Q: What chemical problem does this site pose?

A: The target, a glutaredoxin family protein from Nevskia sp., sets acidic side chains beside a histidine and a nonpolar patch. The binder, a nanobody, has to accommodate charge and oily surface close together. All structures and changes in binding here are predictions, not measurements.

Q: Here are the sequences, each numbered sequentially rather than by an antibody scheme.

Target: MADTSALTLLSREGCGLCEEFHEAFAAACPDLLPRLTVADVDSRAGWAGRWGKVIPVLIDDHGTLLCETFFDEHRLRAALADGAGR

Starting binder: QVQLQESGGGLVQAGGSLRLSCAASGSTSGFRGVGWYRQAPGKQREFVAISVSGKIFYAGSVKGRFTISRDNAKNTVYLQMNSLEPEDTAVYYCNVLYGPWYYWGQGTQVTVSA

Folding the sequences together gives this model.
Amino acid sequence: MADTSALTLLSREGCGLCEEFHEAFAAACPDLLPRLTVADVDSRAGWAGRWGKVIPVLIDDHGTLLCETFFDEHRLRAALADGAGR
Amino acid sequence: QVQLQESGGGLVQAGGSLRLSCAASGSTSGFRGVGWYRQAPGKQREFVAISVSGKIFYAGSVKGRFTISRDNAKNTVYLQMNSLEPEDTAVYYCNVLYGPWYYWGQGTQVTVSA
């Protein structure tokens, strides 16, 4: 089955770590970029309160934390493989 | 805010070549990465080529036939497509990474006839 689960990178303008995370994601996993949405963590009060001081944060469509701070391809691919079995 | 507009698509016979252009309507000085993706009818959008972090990557199916490049003076990203095959038929989209954000173009149709 084709897995179309959305990936959301919570980010903010001026966040240098967010820029680096995004570049590393694109270099390592260009095949996953069509599944990625980059969102302003401050666009929702729930995100801002929960994640606003700890971005970059990559979450799935259930709100599960997949990867944070620095991009880690192995951690991401392992998390996606486990999620696909559920 | 960056807006992207693709052009250069069209109908071409197998074995032919096309060059796609992706013009940015805003400043391109902040581009961290540029790429091309494609979507055939009934399929998901798939990776074609990306230039990011000083490196260039290609999908295996296009390696050796397609070349990504850019001209920052013209705010334009290119995809040179040689030795086209009917399986390359798709809508082609460019994208860019600018600051912490990520933008898609509107797409241009490429149709490769046998």

Does swapping the binder's phenylalanine 57 to lysine and proline 100 to isoleucine strengthen binding?

A: Yes, predicted binding strengthens. In CDR2, Lys57 replaces a nonpolar contact with the target's Ala27 with a hydrogen bond to its backbone. In CDR3, Ile100 keeps proline's contacts with the target's Glu13 and Glu19 and adds Arg12 and His22. Its backbone also hydrogen-bonds to His22, plausibly using the NH that proline lacks. Either swap could be responsible, and both enter the parent sequence, the best so far.

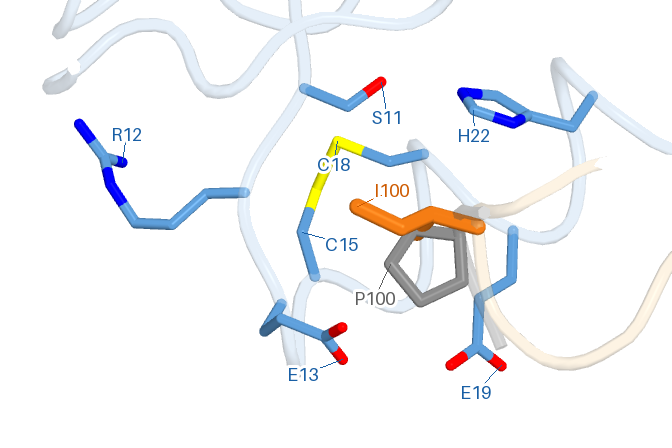
Proline 100 to isoleucine near the target's Arg12, Glu13, Glu19 and His22, with the old side chain gray, the new orange and the target blue. These views use one predicted model apiece and draw its polar contacts as dashes; the description keeps to bonds found in a majority of the models.

Q: Describe how a variant with arginine 32 to histidine and tyrosine 102 to asparagine binds compared with the parent.

A: It is predicted to bind about as well, so the parent stays. In CDR1, His32 touches the target's Glu23 but lacks arginine's salt bridges to Glu19 and Glu23. Asn102 keeps the target's His22 and Leu33 but loses Leu36 and Val38. The contacts don't explain why these losses are tolerated.

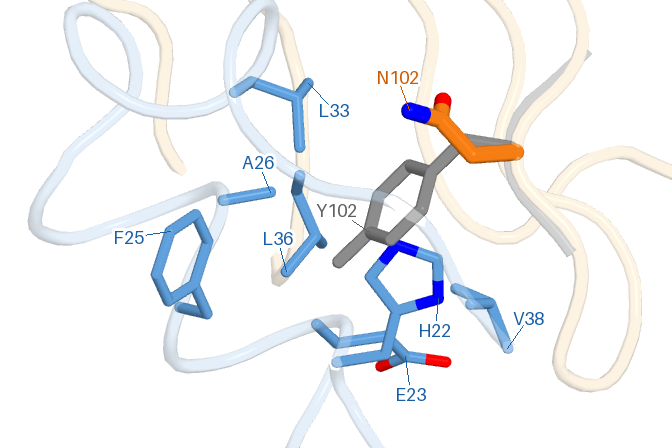
Tyrosine 102 to asparagine near the target's His22, Leu33, Leu36 and Val38.

Q: Suppose isoleucine 50 to glycine and leucine 97 to tyrosine were present. Would this be a poorer binder?

A: Yes, a far poorer one in the prediction. Gly50 gives up CDR2's contact with the target's Ala26 and Pro30, while Tyr97 meets His22 and Glu23 as leucine does. A cavity or a crowding ring could be at fault.

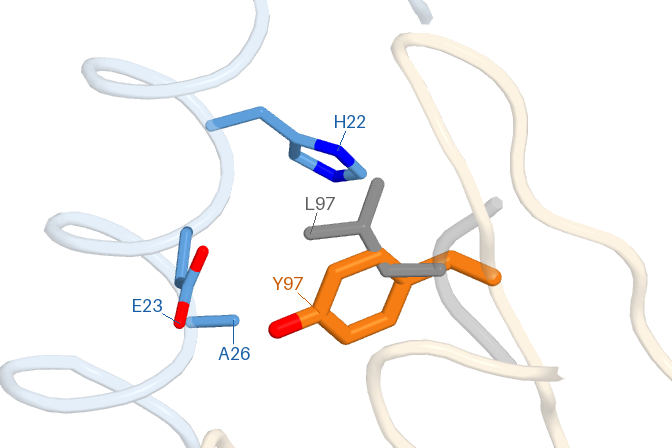
Leucine 97 to tyrosine near the target's His22, Glu23 and Ala26.

Q: Is binding lost with arginine 32 to asparagine and isoleucine 100 to phenylalanine?

A: Yes, predicted binding declines. Asn32 offers the target's Glu19 and Glu23 neutral hydrogen bonds instead of salt bridges. Phe100's ring lies toward the target's Gly14 and Cys15, away from Arg12 and His22. Lost charge or altered fit may be the cost.

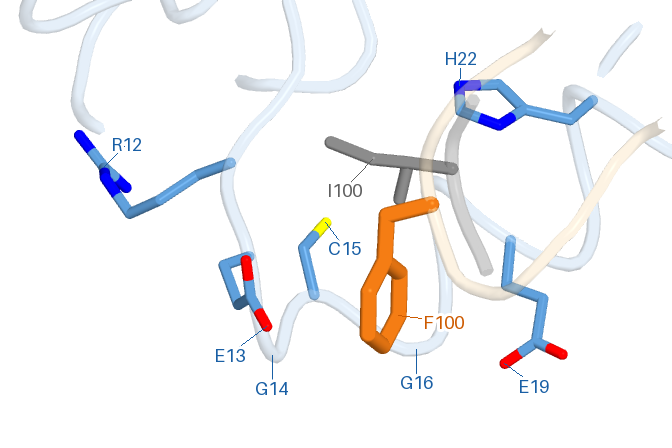
Isoleucine 100 to phenylalanine near the target's Glu13, Gly14, Cys15 and Glu19.

Q: Is binding enhanced by tyrosine 102 to phenylalanine?

A: Yes, it is predicted to be enhanced, and the swap joins the parent. The ring loses its hydrogen bond to the backbone of the target's His22, but keeps His22, Leu33, Leu36 and Val38 and adds Ala26. In this largely nonpolar setting, that bond probably doesn't repay stripping water from a hydroxyl.

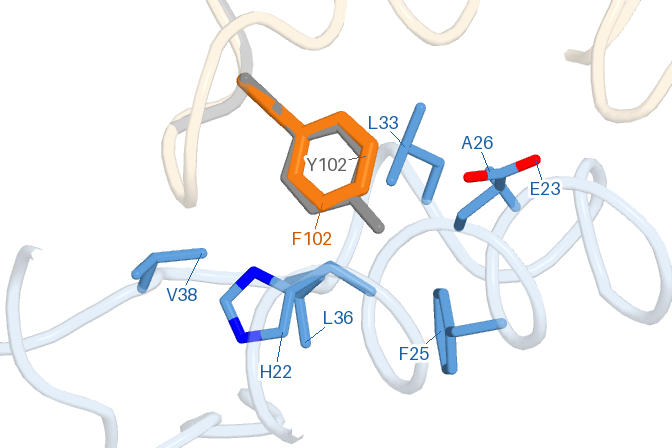
Tyrosine 102 to phenylalanine near the target's His22, Ala26, Leu33, Leu36 and Val38.

Q: Do glycine 99 to asparagine and phenylalanine 102 to tyrosine strengthen binding?

A: No, predicted binding gets weaker. Glycine grazes the target's Glu19, and Asn99 only brushes Glu13 and Glu19. Tyr102 restores the hydrogen bond to the target's His22 backbone. The decline fits the earlier preference for phenylalanine, though Asn99 may contribute.

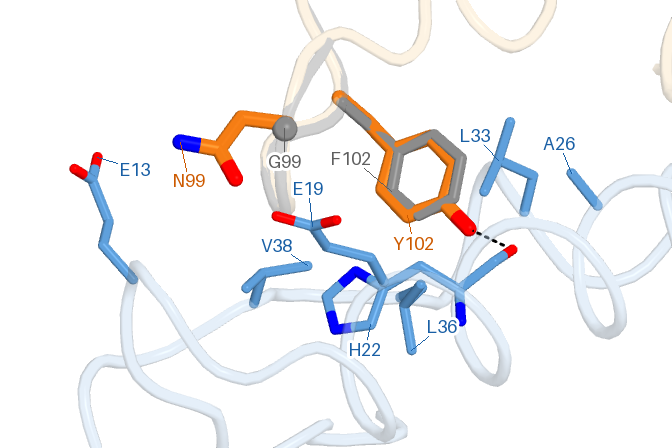
Glycine 99 to asparagine and phenylalanine 102 to tyrosine near the target's Glu13, Glu19, His22 and Leu33.

Q: How does a variant with isoleucine 50 to phenylalanine and isoleucine 100 to phenylalanine compare with the parent?

A: It is expected to bind more weakly. Phe50 keeps the target's Ala26 and Pro30 and adds Leu33. Phe100 again favors Gly14 and Cys15, leaving Ser11 and Arg12. Both variants carrying Phe100 decline, which casts suspicion on that ring without isolating it.

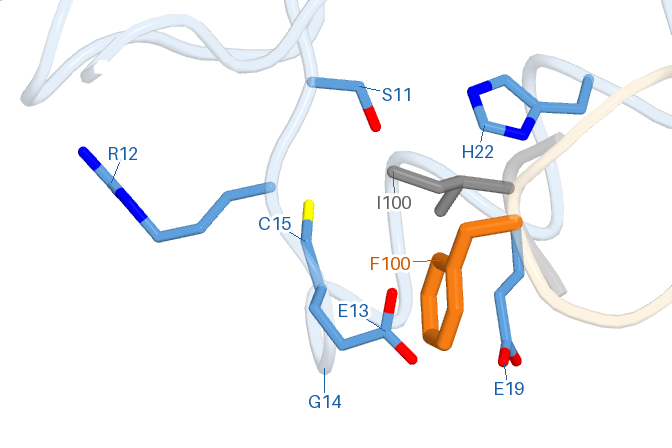
Isoleucine 100 to phenylalanine near the target's Ser11, Arg12, Gly14 and Cys15.

Q: Would phenylalanine 31 to isoleucine make a poorer binder?

A: Yes, a poorer one by prediction. Neither side chain makes lasting contact with the target, so the contacts don't explain it. Phenylalanine may help shape CDR1.

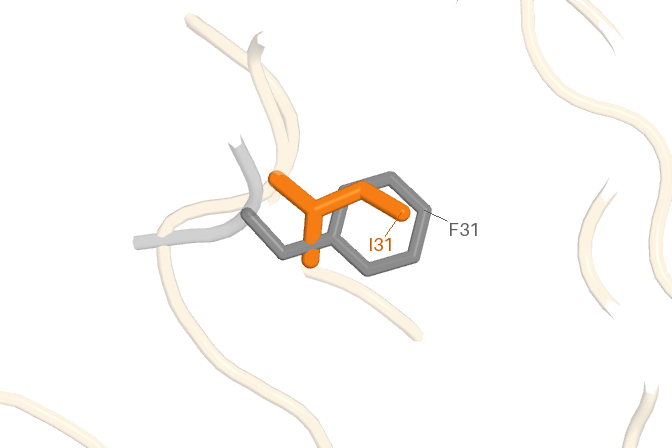
Phenylalanine 31 to isoleucine, with no target residue near enough to draw.

Q: Is binding lost with glycine 33 to alanine and glycine 99 to arginine?

A: No, predicted binding improves, and both swaps join the parent. Ala33 lightly touches the target's Ala26, where glycine has no steady contact. Arg99 turns a glancing approach to the target's Glu19 into a salt bridge. Charge pairing may help, as may stiffening from replacing glycines, but their shares are unknown.

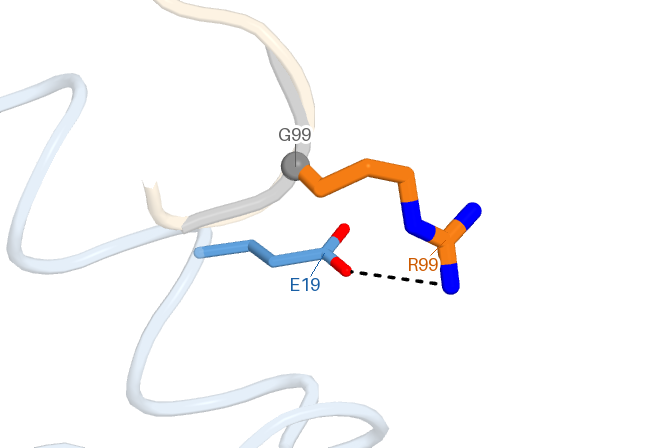
Glycine 99 to arginine beside the target's Glu19.

Q: Is binding enhanced by isoleucine 50 to leucine?

A: No, predicted binding is essentially unaltered, and isoleucine stays. Leu50 keeps the target's Pro30 but loses Ala26, suggesting that exact shape matters little here. The binder's Arg99 also loses its salt bridge, with no evident penalty.

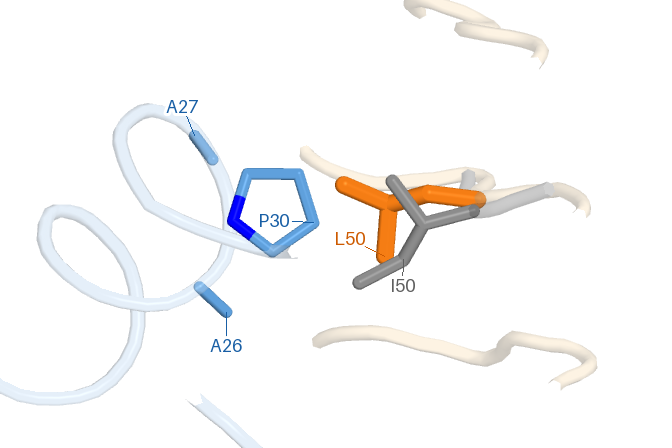
Isoleucine 50 to leucine near the target's Ala26, Ala27 and Pro30.

Q: Do arginine 32 to leucine and isoleucine 100 to glutamine strengthen binding?

A: No, modelled binding weakens. Leu32 merely skims the target's Glu19 and Glu23, and the binder's Arg99 bridge goes too. Gln100 trades some nonpolar contact for hydrogen bonds to the target's Glu13 and Arg12 backbone. These apparently don't compensate for the lost charge pairing and packing.

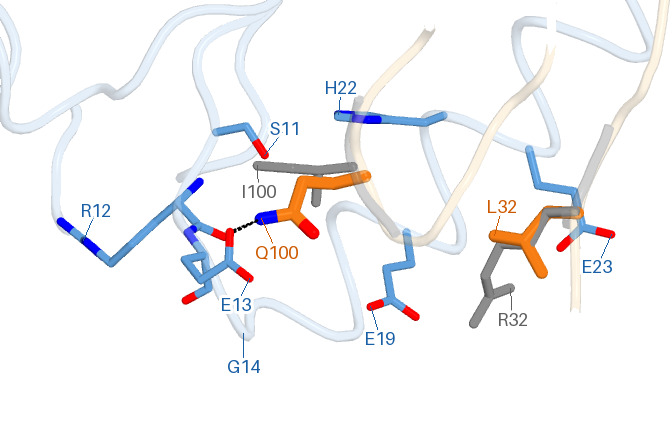
Arginine 32 to leucine and isoleucine 100 to glutamine near the target's Arg12, Glu13, Glu19 and Glu23.

Q: Describe how a variant with isoleucine 100 to threonine and phenylalanine 102 to tyrosine binds compared with the parent.

A: It is predicted to bind far more weakly. Thr100 keeps its backbone bond to the target's His22 but leaves Ser11, Arg12 and Glu13 for Cys18 and Glu19. Tyr102 loses the target's Ala26, and the binder's Trp101 loses its hydrogen bond to Glu13. A smaller, more polar residue at 100 may compound tyrosine's cost.

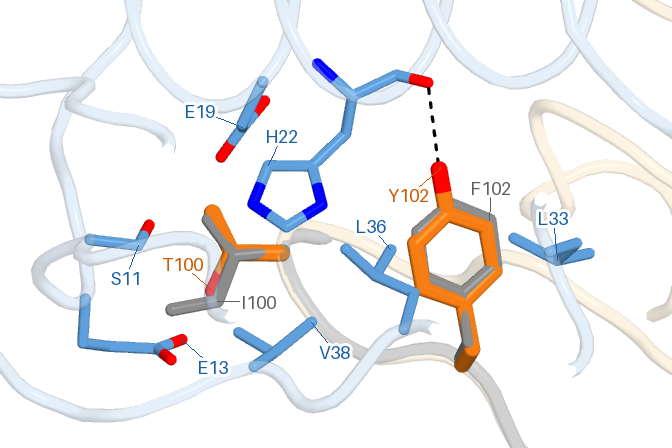
Isoleucine 100 to threonine and phenylalanine 102 to tyrosine near the target's Ser11, Glu13, Glu19 and His22.

Q: Suppose serine 53 to leucine were present. Would the binder be poorer?

A: No, it is computed to be about as good, and serine stays. This CDR2 position exchanges a hydrogen bond to the target's Glu23 for nonpolar contact with the same residue, so that bond seems replaceable.

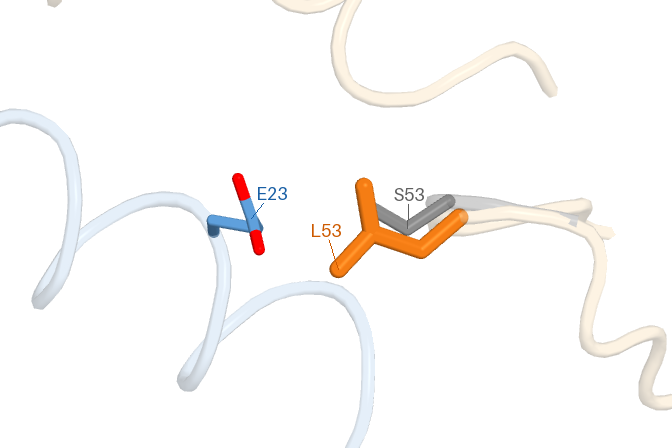
Serine 53 to leucine beside the target's Glu23.

Q: Is binding lost with isoleucine 50 to alanine?

A: No, predicted binding is preserved, and the parent is unchanged. Ala50 leaves the target's Ala26 and only brushes Pro30, while the binder's Lys57 and Asn95 pick up Pro30 and Leu33, perhaps compensating. Lost bulk alone therefore seems unlikely to explain the earlier drop with Gly50 and Tyr97.

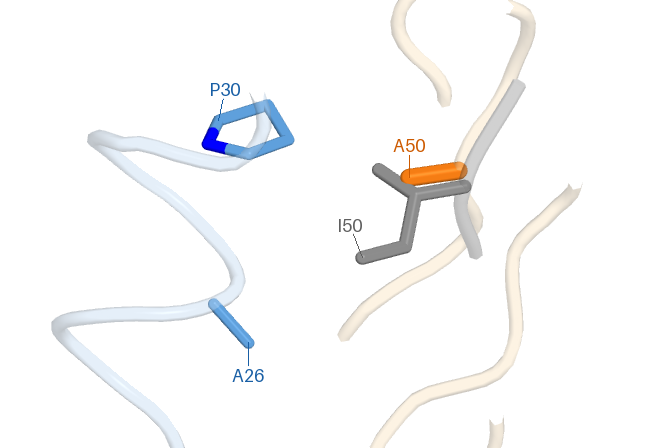
Isoleucine 50 to alanine near the target's Ala26 and Pro30.

Q: Is binding enhanced by isoleucine 100 to alanine with phenylalanine 102 to tyrosine?

A: No, predicted binding is greatly diminished. Ala100 retains the backbone bond to the target's His22 but none of isoleucine's packing, and Tyr102 again loses Ala26. As with threonine, the backbone bond appears insufficient, though tyrosine probably shares the blame.

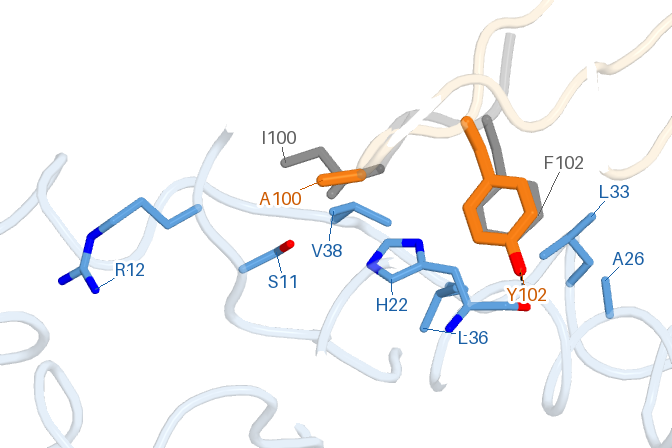
Isoleucine 100 to alanine and phenylalanine 102 to tyrosine near the target's Ser11, Arg12, His22 and Ala26.

Q: Do arginine 32 to histidine and phenylalanine 102 to proline strengthen binding?

A: No, predicted binding gets weaker. His32 hydrogen-bonds to the target's Glu23 but forms no salt bridge. Pro102 keeps the target's His22 and Val38 while losing Ala26, Leu33 and Leu36. Reduced coverage or proline's backbone constraint could matter, as could the lost charge.

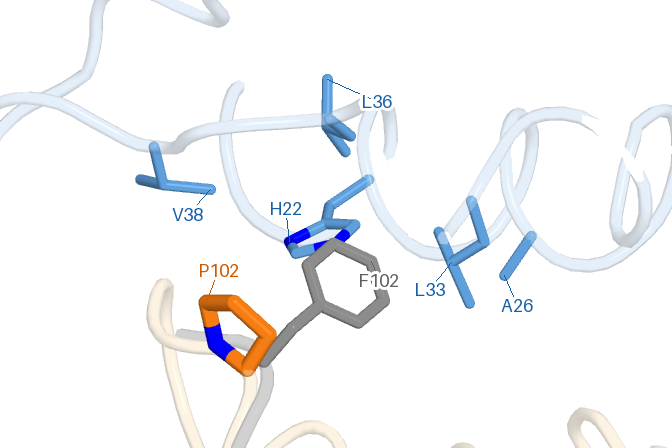
Phenylalanine 102 to proline near the target's His22, Ala26, Leu33, Leu36 and Val38.

Q: Which design comes out best?

A: The parent carrying Ala33, Lys57, Arg99, Ile100 and Phe102. It is predicted to bind far better than the starting binder, with a confidently modelled interface.

Final binder: QVQLQESGGGLVQAGGSLRLSCAASGSTSGFRAVGWYRQAPGKQREFVAISVSGKIKYAGSVKGRFTISRDNAKNTVYLQMNSLEPEDTAVYYCNVLYRIWFYWGQGTQVTVSA

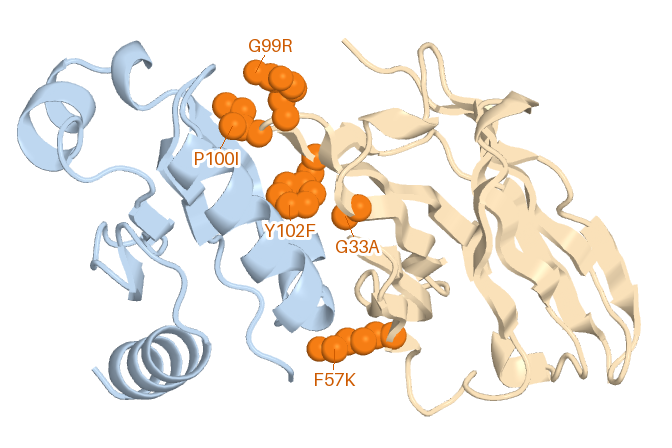
The final complex, with the target pale blue, the binder pale orange and the changed side chains as orange spheres.

Q: What does this target want from a binder?

A: The predictions favor nonpolar side chains in CDR3: isoleucine at 100, against the target's Ser11 to Glu13 and His22, and phenylalanine at 102, among Ala26, Leu33, Leu36 and Val38. They also lean toward arginines at 32 and 99, facing the target's Glu19 and Glu23, although neither is tested alone and some variants lose those salt bridges harmlessly.

The binder's Trp101 meets Glu13 and Val38, and its framework Tyr37, Arg45 and Phe47 cover the area around Pro30 and Pro34, but none is varied. Position 50 accepts isoleucine, leucine or alanine, and 53 accepts serine or leucine.

The predictions argue against tyrosine at 102 and isoleucine at 31. From paired swaps only, they also discourage small, polar or aromatic replacements for Ile100, proline at 102, and Gly50 combined with Tyr97.